# A nanobody against an Actinoallomurus STAS domain-containing protein

The target is a STAS domain-containing protein from Actinoallomurus.

Target sequence: MVKDLDVDVTDVSGPIAVLTVKGELNLYTSGGFRTAVRGAGGHGHPHLILDVSGVPFCDSSGLSALIMLHRWAGEAGGSFTLAAVPDRMARLLQMSGVDQTIPIQPTVREALERHPHRGDRTSAPQG

Starting nanobody, numbered sequentially rather than by an antibody scheme: EVQLAESGGGLVEPGGSLRLSCAASGRILRIFLFGWGRQAPGKQRELVATISEDGNTKYVDSVKGRFTISRDNAKNTVYLQMNSLKPEDTAVYYCNAELQLTPRRWRNSWGQGTQVTVSS

Structure prediction before any mutation:
């Protein structure tokens, strides 16, 4: 039975949104996954960090979705970074060469701290 | 809490028709897309029809002209009208939905399935 895939906006820091993904990235989930990520990134948060610590499996369809999202984000003037990549997924990214194209950070914290747009603001300051 | 409940499966002769229904229940803000997948014994699941919020439909070639997907947004329900059924259409049919659950949470979810059997 194909399991559900969840995408949750778990943090927002100015123009940066952190999305937590849980479930498998495969032929059956990759279309919906792309839709969810684009939806979260299309409203004031062009810079996306994907926490994929909850993604135990990714096949070629999942890989294609990641490539397409990275290209889409860059074309929209934003960015796309993976964080907390599980070992199995990391080997797939390495074998395909995708790790040379899509930025990868060990943790969400490091992805946020090292982000070129950290500290940028997209909303009015609070007093 | 969010559930997709399929109904309308059964046994039908070749050339016959069935209408599947799937109701989405629970706390749902929005349903971007409904779809129907099917899984025959010993085969991988295939997504055979989808329908967007705006009513745009897509079908795999094997069902074009025979199956019609529709949705009732007021009832959060999707339908699959299956005409001219063939033995090759025998499968468990699963409802699929791309859901907005909260402003911050999205889910791709599947139902538990309903059996369709096309046999003499």
């Amino acid at each position: 039975m194909v399991k559900d895939l969840d995408v949750d906006v778990t943090d927002v820091s100015g123009p940066i949104a952190v999305l937590t993904v849980k479930g498998e990235l495969n032929l059956y989930t990759s279309g919906g996954f792309r839709t969810a990520v684009r939806g979260a990134g299309g409203h004031g948060h062009p810079h996306l960090i994907l926490d994929v610590s909850g993604v135990p499996f990714c096949d070629s369809s999942g890989l294609s979705a990641l490539i397409m999202l990275h290209r889409w984000a860059g074309e929209a003037g934003g960015s796309f970074t993976l964080a907390a990549v599980p070992d199995r997924m990391a080997r797939l990214l390495q074998m395909s060469g995708v790790d040379q194209t899509i930025p990868i950070q060990p943790t969400v914290r490091e992805a946020l701290e090292r982000h070129p747009h950290r500290g940028d603001r997209t909303s009015a300051p609070q007093g | 809490e969010v559930q997709l409940a399929e109904s309308g499966g059964g046994l039908v002769e070749p050339g016959g028709s069935l209408r599947l229904s799937c109701a989405a229940s629970g706390r749902i803000l929005r349903i971007f897309l409904f779809g129907w997948g099917r899984q025959a014994p010993g085969k991988q699941r295939e997504l055979v029809a989808t329908i967007s919020e705006d009513g745009n439909t897509k079908y795999v070639d094997s069902v074009k002209g025979r199956f019609t997907i529709s949705r009732d947004n007021a009832k959060n329900t999707v339908y699959l009208q299956m005409n001219s059924l063939k033995p090759e259409d025998t499968a468990v049919y699963y409802c699929n939905a791309e859901l907005q659950l909260t402003p911050r949470r999205w889910r791709n979810s599947w139902g538990q399935g309903t059996q369709v059997t096309v046999s003499s």

Every structure here is a prediction, and every binding outcome is calculated from the predicted interface rather than measured.

## CDR3 along the target's strand

The first variant, R104H/R105L/R107G/S109N, changes the binder's CDR3 loop, and computed binding falls far below that of the starting design. In the starting model, CDR3 lies alongside a target strand, with binder R104, W106 and N108 pairing backbone to backbone with target V9, V7 and L5. The residues between them face the target's aspartates: binder R105 and R107 form salt bridges with D6, and binder S109 hydrogen-bonds to D4.

The variant cannot be placed on the target with confidence. Removing so much positive charge opposite an acidic surface is a plausible cause, and a flexible glycine may also loosen the strand pairing, but no single substitution can be blamed. The starting design remains the parent, the best design so far and the one on which the next variant is built.

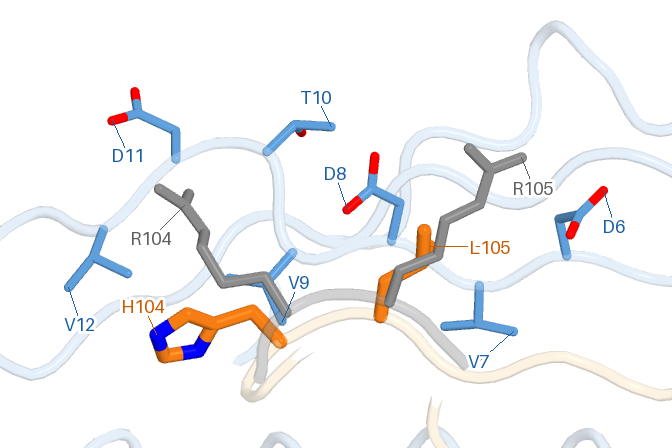
R104H and R105L laid onto the parent's pose beside target D6 to V12, with old side chains in gray, new ones in orange and target residues in blue. Only one of the repeated predictions is pictured each time, with dashes for its possible hydrogen bonds; some don't hold up in repeat predictions, and the text doesn't count them.

R104K/R105W/W106Y/R107V, in the same stretch, is strongly disfavored by the calculation. In the parent, the large indole ring of binder W106 packs against both the target's strand (L5 and V7) and its helix (G32, F33 and A36). Tyrosine is still aromatic but offers less surface, and neither tryptophan at 105 nor valine at 107 can replace a salt bridge to target D6. No reliable pose emerges, so these explanations are inferences from what the parent does. The parent is kept.

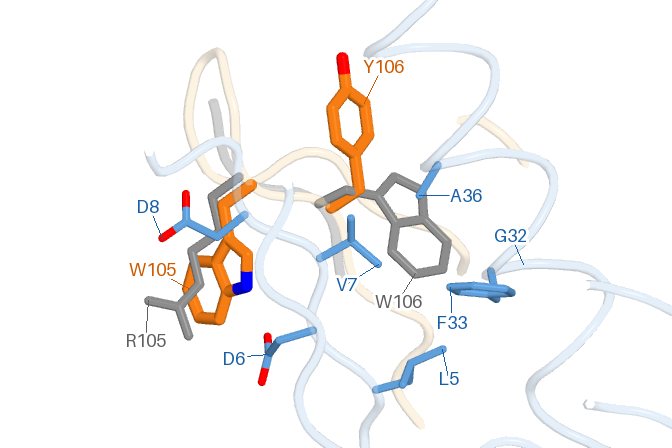
W106Y and R105W laid onto the parent's pose, with target L5 to D8, G32, F33 and A36.

With the single CDR3 substitution R107F, computed binding goes up. The arginine lies against target D4 and D6 and forms a salt bridge with D6. Phenylalanine gives up that bridge and rests across D4, L5 and D6. Contacts also change along the target's helix: binder F32 now touches T35, binder E98 hydrogen-bonds to T35, and binder W106 trades its contact with G32 for one with G39.

A positive charge at 107 is therefore dispensable in this background. The gain may come from a flat ring covering the strand, from better seating against the helix, or from both. R107F is carried forward.

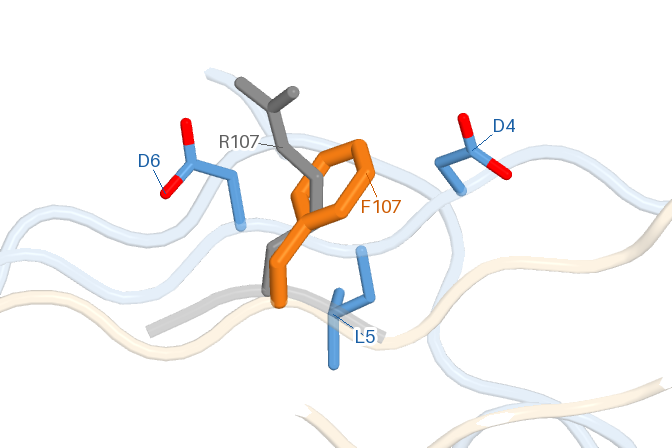
R107F beside target D4, L5 and D6.

## Between the strand and the helix

E98L/F107R/N108F, all in CDR3, raises computed binding above that of the new parent. Binder E98 had hydrogen-bonded to target T35 and the backbone of G32, whereas leucine makes nonpolar contact with T35 and A36. At binder position 108, phenylalanine preserves the backbone pairing with target L5 and exchanges a hydrogen bond to the Y28 backbone for packing against T29 and G32. The restored R107 forms salt bridges with target D4 and D6. Elsewhere, binder L33 takes over from F32 against target T35, binder R105 loses its bridge to D6, and framework R45 leaves target V2.

Glycine, alanine and threonine make this face of the helix low and fairly nonpolar, which plausibly suits larger hydrophobic partners. The gain belongs to the combination, however, and does not show that arginine alone beats phenylalanine at 107. All three substitutions enter the parent.

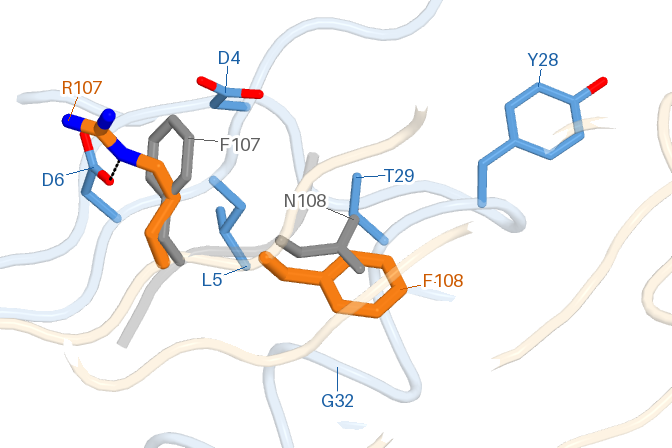
N108F and F107R with target D4 to D6, Y28, T29 and G32.

## The CDR3 loop and the acidic patch

T102S leaves computed binding essentially unchanged. Neither threonine nor serine at this CDR3 position keeps a consistent contact with the target, so it is reasonable that losing a methyl group matters little. Binder R107 picks up some packing against target D6, with no evident benefit. The parent retains T102.

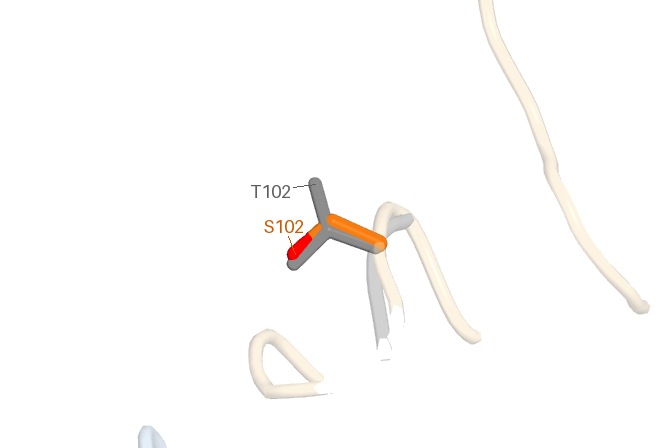
T102S, with no target residue near enough to be drawn.

For the CDR3 variant R104V/R107H/S109K, computed binding drops sharply. Valine at 104 keeps the backbone pairing and packing with target V9. Histidine at 107 hydrogen-bonds to target D4 and D6 where arginine made salt bridges, and lysine at 109 replaces serine's hydrogen bond to D4 with packing and a salt bridge.

Histidine is shorter than arginine and mostly uncharged at neutral pH, so one reading is that a new charge at 109 cannot make up for a weaker hold at 107. The other substitutions may carry costs of their own, and none is kept.

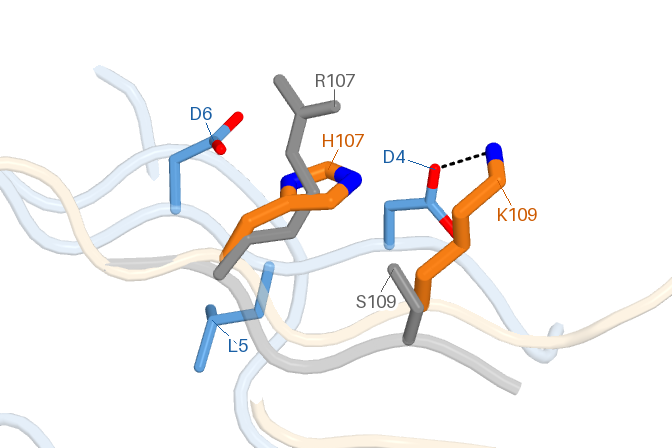
R107H and S109K beside target D4, L5 and D6.

R107K on its own is heavily disfavored by the calculation. Lysine packs against target D4 and forms salt bridges with D4 and D6 just as arginine does, so the contacts do not explain the loss. Arginine ends in a broad, flat guanidinium group and lysine in a compact amine. Since phenylalanine also does well here in an earlier background, a large flat group may matter more than charge alone, though that is only an inference. A substitution that conserves charge can still be costly, and R107 stays.

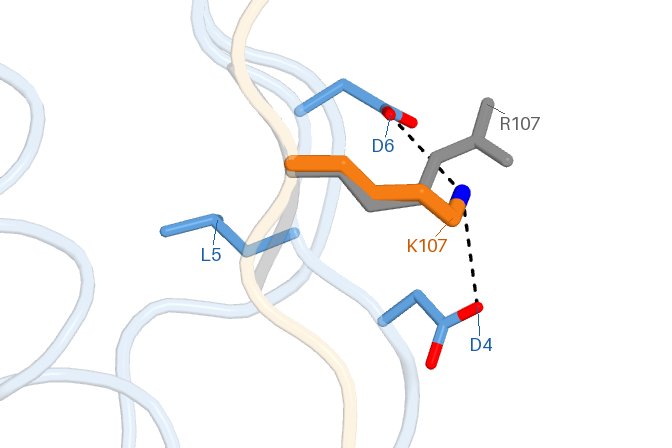
R107K with target D4, L5 and D6.

Computed binding goes far down with R104F/W106H/R107H/F108K. In the parent, binder W106 covers target V7, A36, G39 and A40, while binder F108 covers T29 and G32. The variant puts a smaller polar ring and a charged chain at these packing sites. It also removes the arginines that lie against target V9 and against D4 and D6. The prediction settles on no dependable pose, so the loss of hydrophobic surface is only a likely contributor. The parent is unchanged.

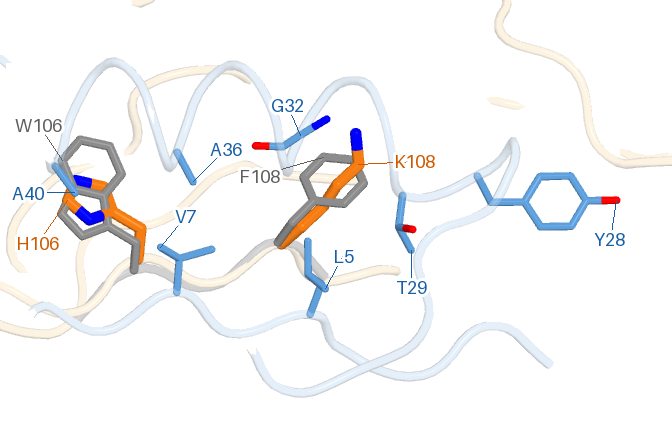
W106H and F108K laid onto the parent's pose, with target L5, V7, Y28, T29, G32, A36 and A40.

## CDR1 and the face of the helix

L33K/R104Y/R107K combines a CDR1 substitution with two in CDR3, and the calculation strongly disfavors it. Binder L33 rests on target T35, but lysine finds no stable partner. Y104 keeps arginine's contacts with target V9, and K107 keeps the salt bridges to D4 and D6. In the binder's framework, R45 regains target V2, and W110 swaps a hydrogen bond to the Y28 backbone for one to D4.

Because R107K is already very costly alone, this result says little about the other two substitutions. The variant is dropped.

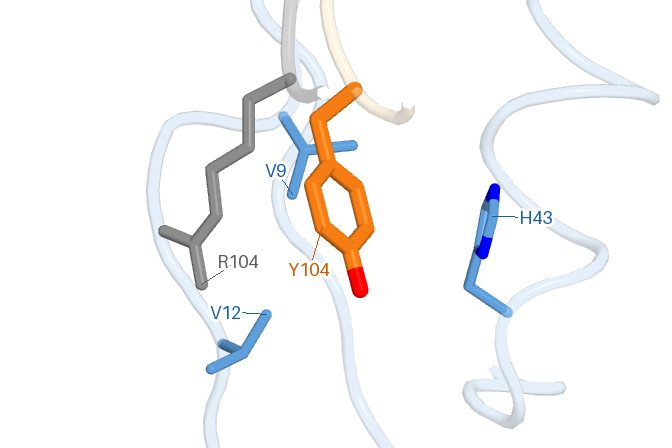
R104Y near target V9, V12 and H43.

L33F/L98E/F108Y brings a large fall in computed binding. The phenylalanine at binder position 33 makes no lasting contact here, where leucine had touched target T35. Glutamate at 98 still lies against T35 but replaces leucine's packing on A36 with a hydrogen bond to its backbone. Tyrosine at 108 keeps phenylalanine's contacts and adds a hydrogen bond to the backbone of target Y28, while binder W106 loses its packing on V7.

Extra hydrogen bonds need not improve an interface. Polar groups must shed water to approach the target, and at 98 and 108 that cost may exceed the return. The parent stays as it is.

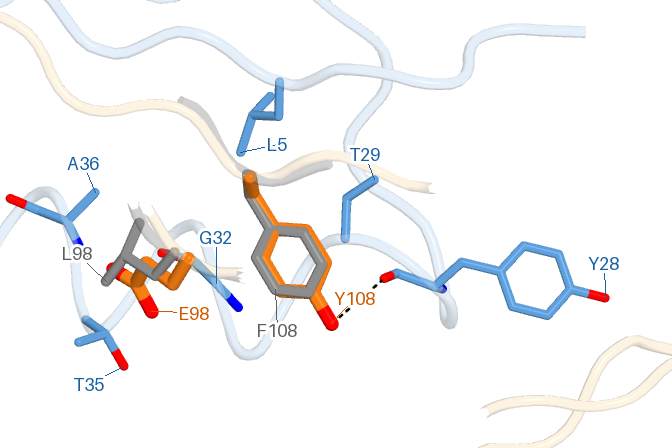
F108Y and L98E with target L5, Y28, T29, G32, T35 and A36.

F32D/L33F/Q100R/P103R, spread over CDR1 and CDR3, is favored by the calculation. This time binder F33 packs against target G32 as well as T35, covering more of the helix than leucine does. Binder positions 32, 100 and 103 have no persistent target contact before or after. Binder R107 gains packing on target D6, and W106 again loses packing on V7, so that loss is compatible with a better outcome.

L33F is the most visible change at the interface, and its different behavior here suggests that it depends on its surroundings, which now include L98 and F108. The new arginines might also attract the acidic strand from a distance or alter the loop's shape. These effects are not separated, and all four substitutions pass into the parent.

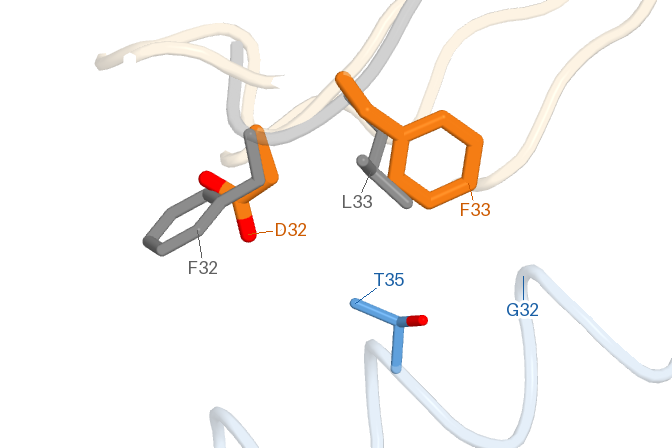
L33F and F32D on the binder, with target G32 and T35.

With F33N/W106L/S109Y, computed binding goes down steeply. Asparagine at binder position 33 only grazes target T35. Leucine at 106 keeps the backbone pairing with V7 and the packing on A36 and A40, but no longer reaches G39. Tyrosine at 109 loses serine's hydrogen bond and merely brushes target K3 and D4. The salt bridges also rearrange, with binder R107 leaving D4 for D8 and binder R105 losing its bridge to D8. Thinner coverage of the helix and a weaker hold on D4 could both contribute. None of this is carried forward.

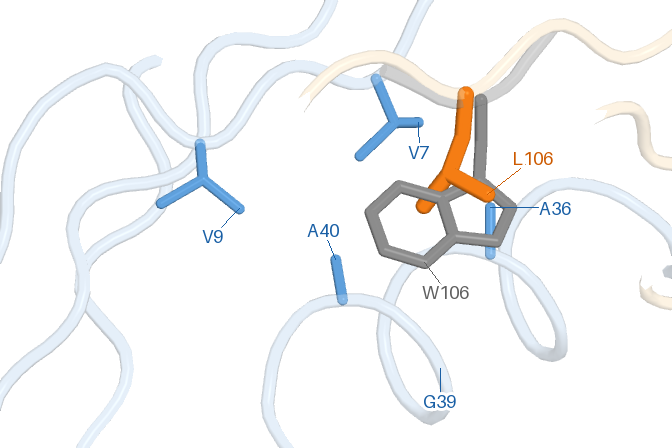
W106L among target V7, V9, A36, G39 and A40.

The calculation disfavors F33L/L98K/F108Y by a wide margin. Leucine at binder position 33 fails to hold the contacts with target G32 and T35. Lysine at 98 hydrogen-bonds to T35 in place of leucine's packing on T35 and A36, and Y108 makes the same contacts as F108.

Both a negative and a positive residue at 98 have now fared poorly, which fits a preference for nonpolar packing there. Each comes with F108Y and a change at 33, however, so the tyrosine's hydroxyl is another candidate cause. The parent is retained.

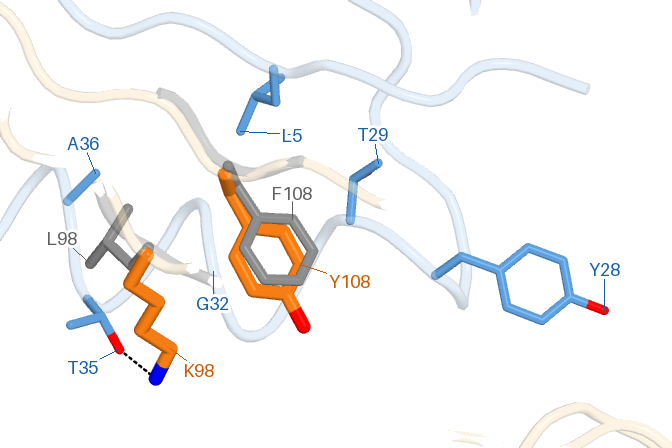
F108Y and L98K with target L5, Y28, T29, G32, T35 and A36.

## Side chains of the paired CDR3 strand

R105T/R107I/S109N sends computed binding far below the parent's. These binder positions face the target's row of aspartates: in the parent, R105 forms a salt bridge with D8, R107 bridges to D4 and D6, and S109 hydrogen-bonds to D4. All the replacements are uncharged, and the variant has no trustworthy pose. Although R107F was favored earlier with R105 in place, losing both arginines may leave too little to complement this acidic surface. The substitutions are discarded.

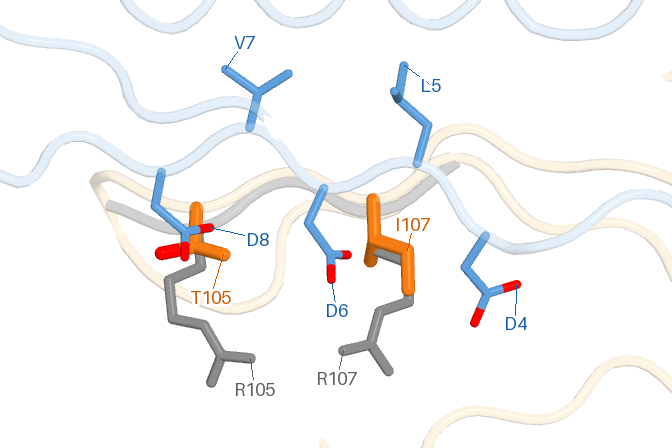
R107I and R105T laid onto the parent's pose along target D4 to D8.

F33S/R104V/W106V/R107M is strongly disfavored in the calculation. The binder's backbone still pairs with target V7 and V9, but the pose shifts. Binder S33 has no stable contact with the helix, V106 reaches A36 but not G39 or A40, and M107 only skims target L5 and D6 where arginine made salt bridges. Binder R105 moves its bridge from D8 to D6, and framework W110 loses target V2. Backbone pairing thus appears insufficient without well-fitted side chains around it, and the parent stands.

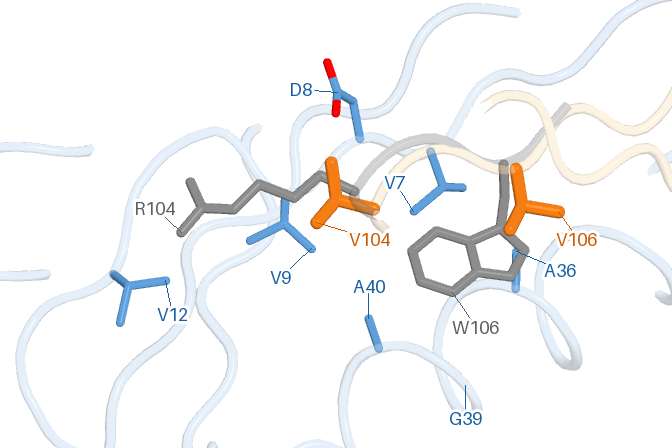
W106V and R104V with target V7 to V9, V12, A36, G39 and A40.

## What the target wants from a binder

The best design overall carries F32D/L33F/E98L/Q100R/P103R/N108F relative to the start. Its computed binding is far better than the starting nanobody's, and its interface is predicted with confidence.

Final sequence: EVQLAESGGGLVEPGGSLRLSCAASGRILRIDFFGWGRQAPGKQRELVATISEDGNTKYVDSVKGRFTISRDNAKNTVYLQMNSLKPEDTAVYYCNALLRLTRRRWRFSWGQGTQVTVSS

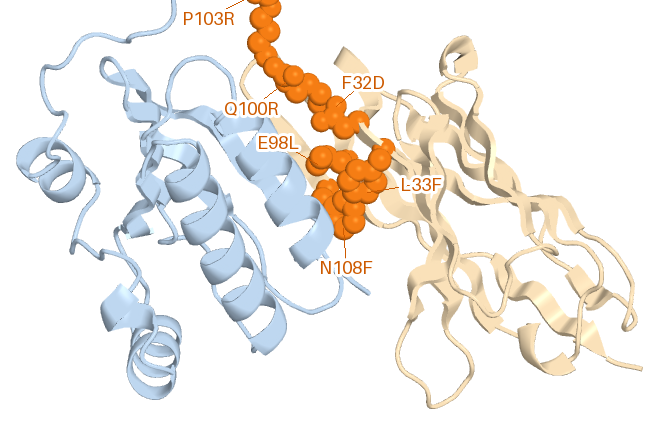
The whole final complex, with the target in pale blue, the binder in pale orange and the side chains that differ from the start as orange spheres.

The predictions favor a CDR3 that pairs with the target's strand, joining the backbones of binder 104, 106 and 108 to target V9, V7 and L5. On the acidic side, they favor binder R105 opposite D8, R107 against D4 and D6, and a small hydrogen-bonding S109 beside D4. Position 107 has the most direct evidence: phenylalanine improves on arginine in the starting background, while lysine is much worse than arginine in a later one. Several side chains at 104 preserve the pairing, but none appears in a favored variant, so arginine remains the supported choice.

Toward the target's helix, the favored designs present hydrophobic bulk. Binder W106 covers A36, G39 and A40, F108 covers G32 and the preceding loop's T29, L98 covers T35 and A36, and F33 covers G32 and T35. Framework R45 and W110, never substituted, complete the interface around target Y28 and V2.

The calculation disfavors variants that shrink W106, put polar or charged groups in place of F33, L98 or F108, replace S109 with something larger, or remove R105 and R107 together. These warnings come from combined substitutions, so they apply more firmly to the overall pattern than to any single position.